A nanobody against a DUF4258 domain-containing protein

The target is a DUF4258 domain-containing protein from Heteroderinae, or possibly one domain of it: MASTEKKVRGRPKNALAWTNVTVFLRIFRAKNDFLWSGNDIQWSMEPLAERFGILRIRKNAKVCNLKKKAIGQFAKEFKSAKLKVEAIFMHPENSLTGERKSLQVDVNLPVERGMEYTLILYMVDE

The starting binder is a nanobody (VHH) of 113 residues: DVQLQASGGGSVQAGGSLRLSCVASQNIDSFYFMGWYRQVPGSQRERVALINSEHTLYAGSVEGRFTISRDNAKNSIYLQMNNLKPEDSAVYYCRAGASRSYWGQGTQVTVSS

The two are predicted to dock like this:
């Protein structure tokens, strides 16, 4: 029996495949440091912190899994902080014009291969 | 307080190259990231390239043509811009992300056809 013919394990089984996504974290000191304007968030104060990284994550991971993984990888000083997610945006690029969109995403959907996400987080009182 | 001094802008014909520099007043290892943004009058400021200790990130419109780099010994980052196009014309801003965001003065890049 040849281990290289483990059929399919080494084959591209998408359920086990990894993907990369880019994640930006914008962490605000308080909820009132930003406002909704239509379907967008604008801020009245600079974020308490901004971070970014590229996460290698399972293809079937959900968007809601991004916060904990991103904080653990590139914002570790916030691991013990109580952070709420205000919004998650995805940023597809328009292939015809090259312009980047920002669309709020349903956190229960799977992550999309190669997508960029921005997580808007704020600290809550202890 | 952190000061960022950007330089290297100028005028060039399409297909040409420019190199932007940004010098920080402190050790850039203390920042979580640095990068370049650009703005055309009447538009929002857009991200061009970011760098941290592990990754670089480019806007799709510049990938393959622009290269961001760091020189920790000189407390500097650079943006090498090759094969410039008229749509790259903008004011370019250096940014450093720390406990707060710091911005440099803009430097104008003008690309004529």
């Amino acid at each position: 029996m040849a281990s290289t013919e483990k059929k399919v394990r080494g084959r591209p089984k998408n359920a086990l495949a990894w993907t990369n996504v880019t994640v930006f974290l914008r962490i605000f000191r308080a909820k009132n440091d930003f406002l909704w304007s239509g379907n967008d968030i604008q801020w009245s104060m600079e974020p308490l912190a901004e971070r970014f990284g590229i996460l290698r994550i399972r293809k079937n991971a959900k968007v809601c899994n991004l916060k904990k993984k991103a904080i653990g990888q590139f914002a570790k000083e916030f691991k013990s902080a109580k952070l709420k997610v205000e919004a998650i945006f995805m940023h597809p690029e328009n292939s015809l014009t090259g312009e980047r969109k920002s669309l709020q995403v349903d956190v229960n959907l799977p992550v999309e291969r190669g997508m960029e996400y921005t997580l808007i987080l704020y600290m809550v009182d202890e | 307080d952190v000061q960022l001094q950007a330089s290297g802008g100028g005028s060039v014909q399409a297909g040409g190259s420019l190199r932007l520099s940004c010098v920080a007043s402190q050790n850039i290892d203390s920042f979580y990231f640095m990068g370049w943004y650009r703005q055309v009058p009447g538009s929002q400021r857009e991200r061009v390239a970011l760098i941290n200790s592990e990754h670089t990130l480019y806007a799709g419109s510049v990938e393959g043509r622009f290269t961001i780099s760091r020189d920790n010994a000189k407390n500097s980052i650079y943006l090498q811009m090759n094969n410039l196009k008229p749509e790259d014309s903008a004011v370019y801003y250096c940014r450093a992300g720390a406990s707060r965001s710091y911005w440099g003065q803009g430097t104008q890049v003008t690309v004529s056809s």

The site centers on a target strand running from Leu48 to Ile54, with charged Glu50 and Arg51 followed by uncharged Phe52, Gly53 and Ile54. Thr22, Phe24, Glu116 and nearby loops complete it. Residues are numbered sequentially along each chain, without an antibody numbering scheme. All structures and binding effects described here are computed predictions, and none has been measured.

The first mutant, R95G, removes the CDR3 side chain that forms a salt bridge with target Glu50. Predicted binding is weaker, and the nanobody can no longer be placed with confidence. Loss of the charge pair is a likely cause, although glycine may also loosen the loop.

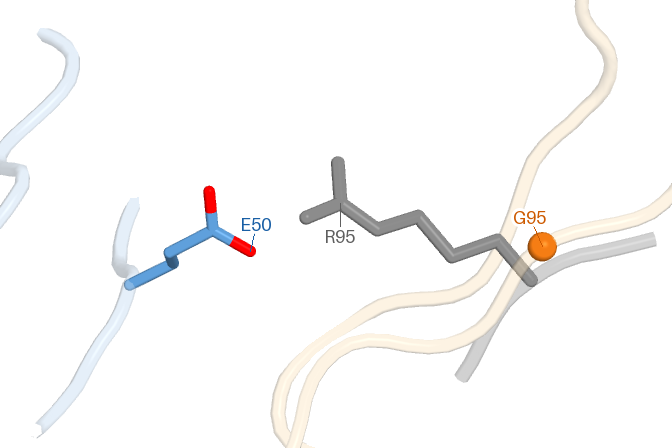
R95G beside target Glu50, with the old side chain gray, the new residue orange and the target blue. Each close-up shows one of several predicted models, with close polar atoms joined by dashes; the text goes by what most predictions agree on, which may be fewer bonds.

Y32Q replaces a CDR1 tyrosine that lies against target Arg51 and hydrogen-bonds to it and to Glu77. Predicted binding is essentially unchanged, so the starting sequence remains the working design. Glutamine keeps the bond and the packing with Arg51, which suggests that the lost bond to Glu77 matters little.

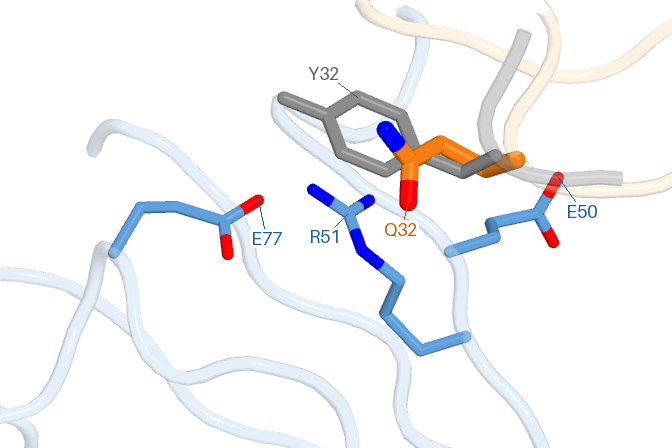
Y32Q with target Glu50, Arg51 and Glu77.

Y32R/L50F changes the same tyrosine along with CDR2 Leu50, which rests on target Phe24 and Phe52. The mutant is far inferior by the score and has no reliable pose. Arginine may be repelled by target Arg51, and phenylalanine may crowd the target's rings, but the effects cannot be separated.

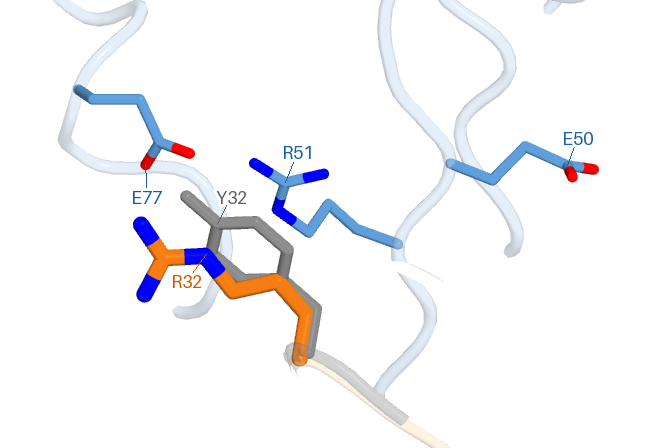
Y32R laid onto the earlier pose, near target Glu50, Arg51 and Glu77.

In Y32S/N52I, serine takes the tyrosine's place, and isoleucine replaces a CDR2 asparagine that touches target Phe52 and hydrogen-bonds to its backbone. Predicted binding is much weaker, and the docking becomes uncertain. Either substitution could be responsible, since the isoleucine side chain cannot hydrogen-bond and serine may be too short to cover target Arg51.

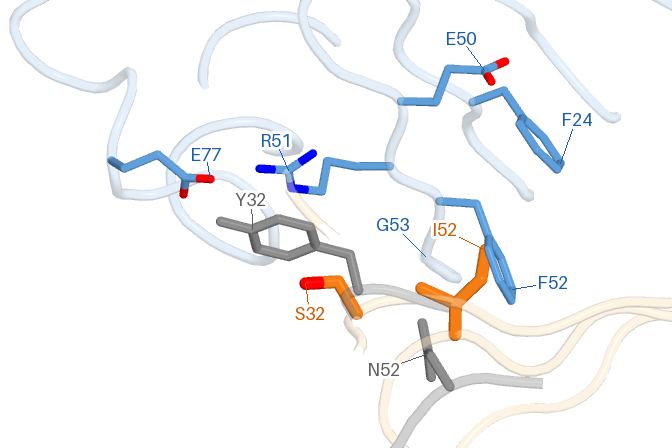
Y32S/N52I superimposed on the earlier pose, with target residues including Arg51, Phe52 and Glu77.

L50I exchanges the binder leucine over target Phe24 and Phe52 for its isomer. By the score it is inferior, and no dependable complex emerges. Hydrophobicity hardly changes, so the likely fault is shape: isoleucine branches closer to the backbone.

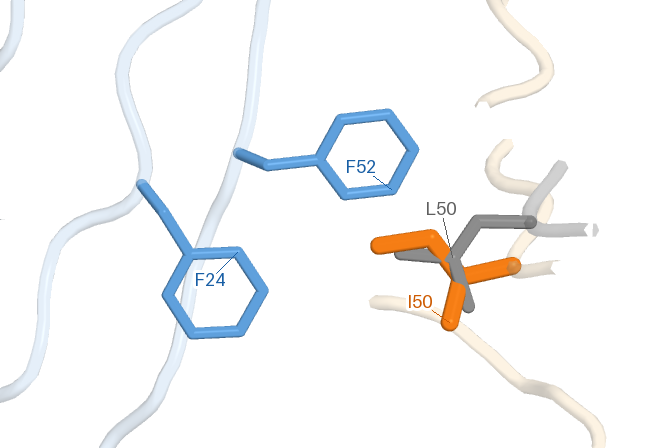
L50I against target Phe24 and Phe52.

L50G takes that side chain away from the same aromatic pair altogether. Predicted binding is again weaker, with the pose unresolved. Glycine presumably leaves a gap where leucine buried nonpolar surface.

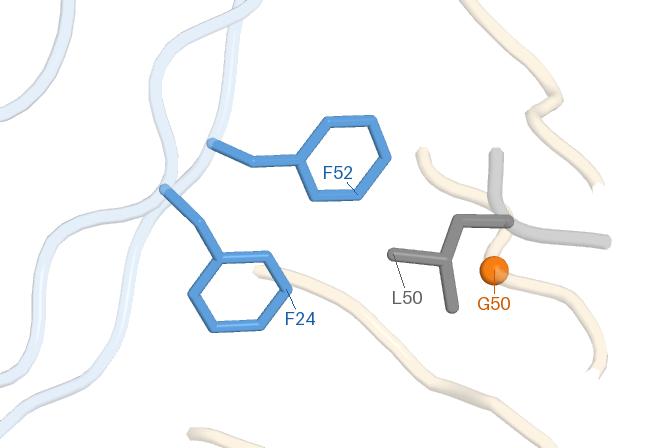
L50G with target Phe24 and Phe52.

H55F alters the CDR2 histidine that lies over target Gly53 and Ile54. Predicted binding is much stronger, and this mutant becomes the working design. Phenylalanine touches the same residues, so the gain probably comes from a less polar ring, which is easier to bury against an isoleucine and the flat backbone of a glycine.

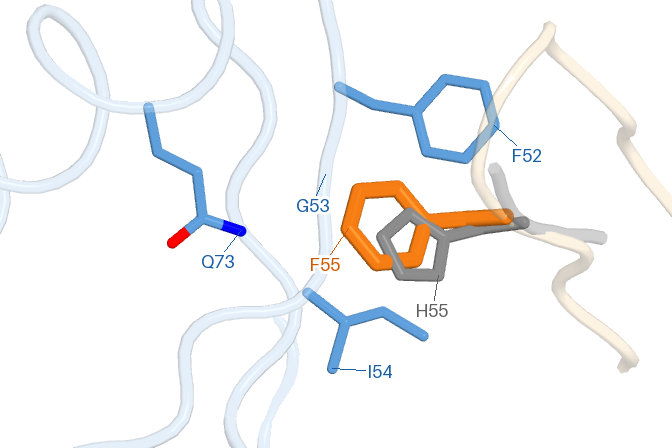
H55F among target Phe52, Gly53, Ile54 and Gln73.

F55E puts a carboxylate in place of that new ring on target Gly53 and Ile54. The result is far inferior by the score. Glutamate still reaches Ile54 but loses Gly53, and its charge is probably costly to desolvate on this nonpolar patch.

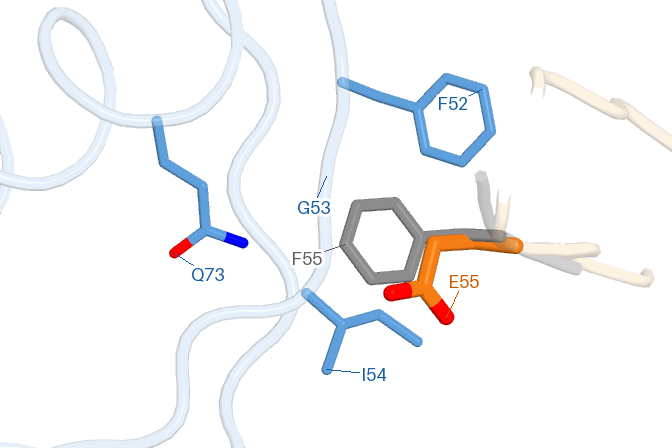
F55E among target Phe52, Gly53, Ile54 and Gln73.

I51L changes a CDR2 residue that only grazes target Phe52. This mutant is superior by the score, making H55F/I51L the working design. Leucine is just as marginal a contact, but binder Leu57 now meets target Ile54. The benefit may therefore be indirect, arising from a small adjustment of CDR2.

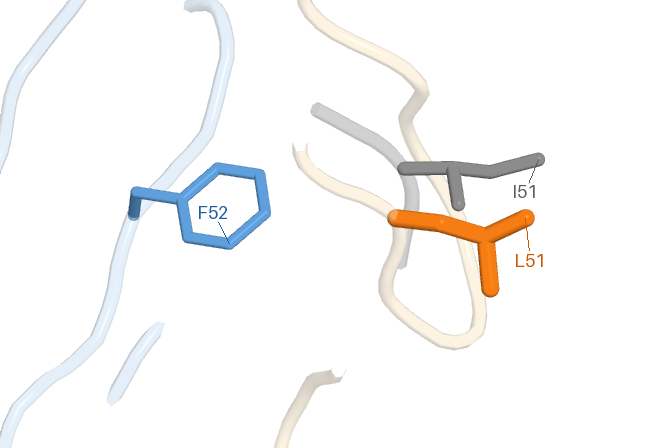
I51L near target Phe52.

Y32Q/N52W replaces the tyrosine resting on target Arg51 and the asparagine bonded to the backbone of target Phe52. Predicted binding is far weaker, leaving no trustworthy pose. Because Y32Q alone was neutral in the starting design, suspicion falls on tryptophan, which is probably too bulky to fit and preserve the backbone bond.

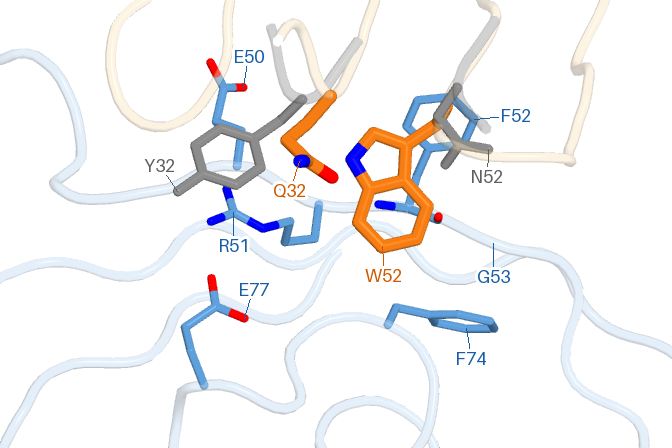
Y32Q/N52W laid onto the earlier pose, with target residues including Arg51, Phe52 and Phe74.

A98L enlarges a CDR3 residue that has no lasting contact with the target. By the score, the mutant is greatly inferior. Leucine finds no stable partner either, and the nanobody shifts on the target. Direct contacts do not explain the loss.

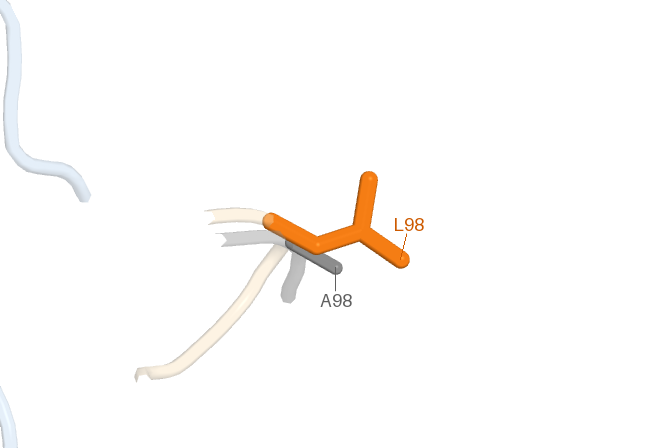
A98L, with no target residue near enough to be drawn.

R95L removes the charge of the binder arginine that pairs with target Glu50 and, in the working design, also lies near target Arg26. Predicted binding is much weaker, and the placement is uncertain. Any relief of repulsion from Arg26 seems outweighed by the lost salt bridge. Since neither glycine nor leucine serves here, the position probably needs its positive charge.

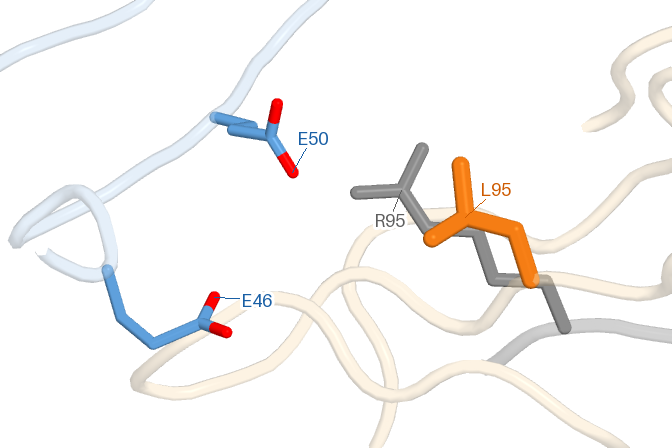
R95L with target Glu46 and Glu50.

F33M/E54L changes the CDR1 ring that sits against target Glu50 and Phe52, together with a CDR2 glutamate that just brushes target Gln73. The pair is far inferior by the score and yields no convincing complex. Lost aromatic packing is a plausible cause, but a contribution from E54L cannot be excluded.

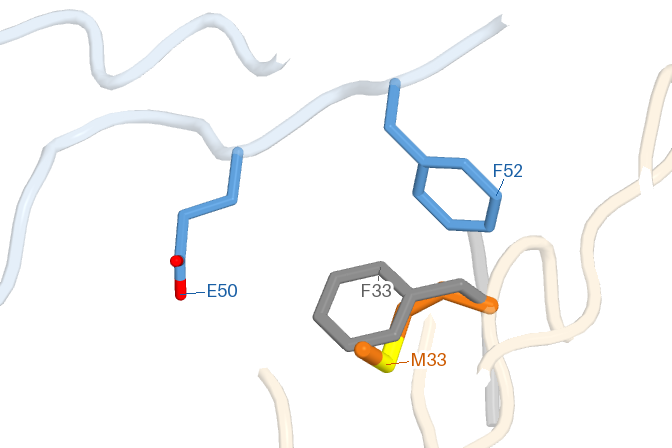
F33M superimposed on the earlier pose, beside target Glu50 and Phe52.

F33Y adds a hydroxyl to the same ring, next to target Glu50 and Phe52. Predicted binding is weaker. Tyrosine retains the packing and even gains a hydrogen bond to Glu50, so the contacts alone do not account for the result. Burying the hydroxyl may cost more than the bond returns.

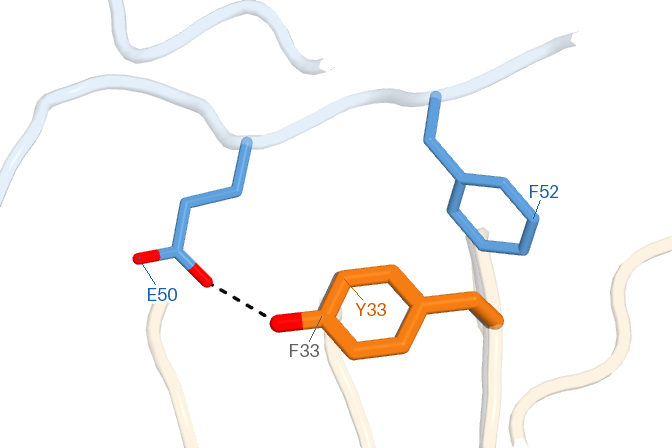
F33Y with target Glu50 and Phe52.

F33T trades the ring on those target residues for a small, branched side chain. It too is inferior by the score. Threonine touches Phe52 but no longer Glu50, suggesting that it is too short to span both.

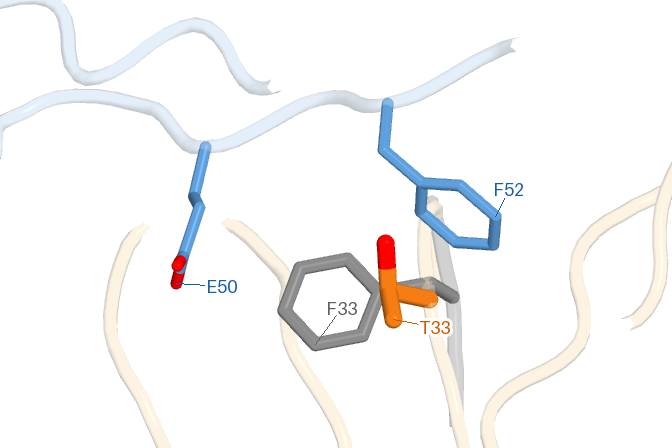
F33T with target Glu50 and Phe52.

F55H/G97R restores histidine where phenylalanine now contacts target Gly53, Ile54 and Phe74, and puts arginine at a CDR3 glycine with no persistent target contact. Predicted binding is much stronger, and both substitutions are kept. Binder Arg97 forms salt bridges with target Glu46 and Glu50, hydrogen-bonds to the backbone of Pro47 and Leu48, and lies along Ala49 and Glu50. Binder His55 keeps target Gly53 and Ile54 but not Phe74, while binder Leu57 loses target Ile54. The new polar network may outweigh the reduced packing, but neither substitution is tested alone in this background, so the gain belongs to the pair.

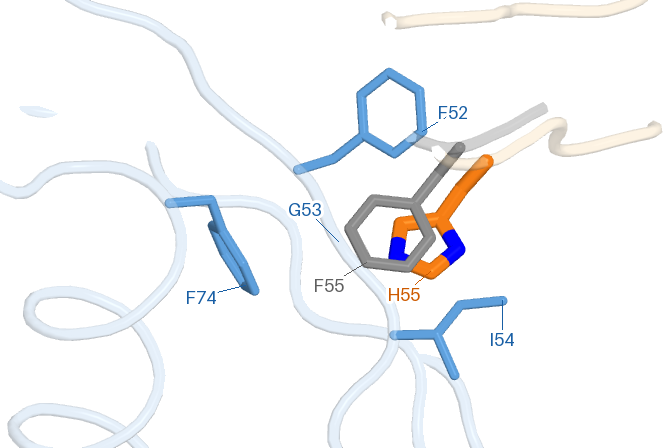
F55H among target Phe52, Gly53, Ile54 and Phe74.

The best design overall is thus I51L/G97R relative to the start: DVQLQASGGGSVQAGGSLRLSCVASQNIDSFYFMGWYRQVPGSQRERVALLNSEHTLYAGSVEGRFTISRDNAKNSIYLQMNNLKPEDSAVYYCRARASRSYWGQGTQVTVSS

Its predicted binding is far stronger than that of the starting nanobody, and its interface is modelled with confidence.

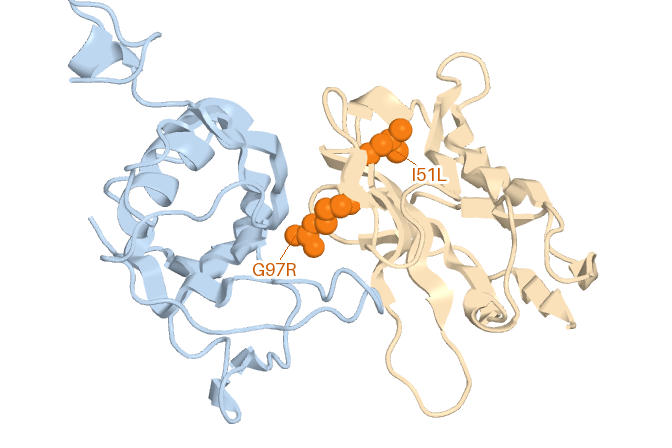
The whole final complex, with the target pale blue, the binder pale orange and the side chains changed by I51L/G97R as orange spheres.

The predictions favor a binder that meets the target's acidic Glu46 and Glu50 with long, positive CDR3 side chains, here Arg95 and Arg97, while binder Ser101 adds hydrogen bonding to Glu46. Over target Phe24 and Phe52 they favor closely fitted nonpolar residues, with phenylalanine at binder position 33 and leucine at 50. Binder Leu57 extends this packing to target Thr22, and the small amide of binder Asn52 bonds to the strand's backbone. In the framework, Arg47 pairs with target Glu116, and the backbone of Gly60 bonds to target Glu93.

Binder position 55 appears to need a ring over target Gly53 and Ile54. Phenylalanine is superior to histidine by the score when changed alone, though it is untested alongside Arg97. Leucine is preferred to isoleucine at 51, and position 32 accepts tyrosine or glutamine. The predictions argue against removing the charge at 95, placing an acid at 55, reshaping 33 or 50, and putting leucine at 98. On the less direct evidence of double mutants, they also disfavor bulky hydrophobic residues at binder position 52.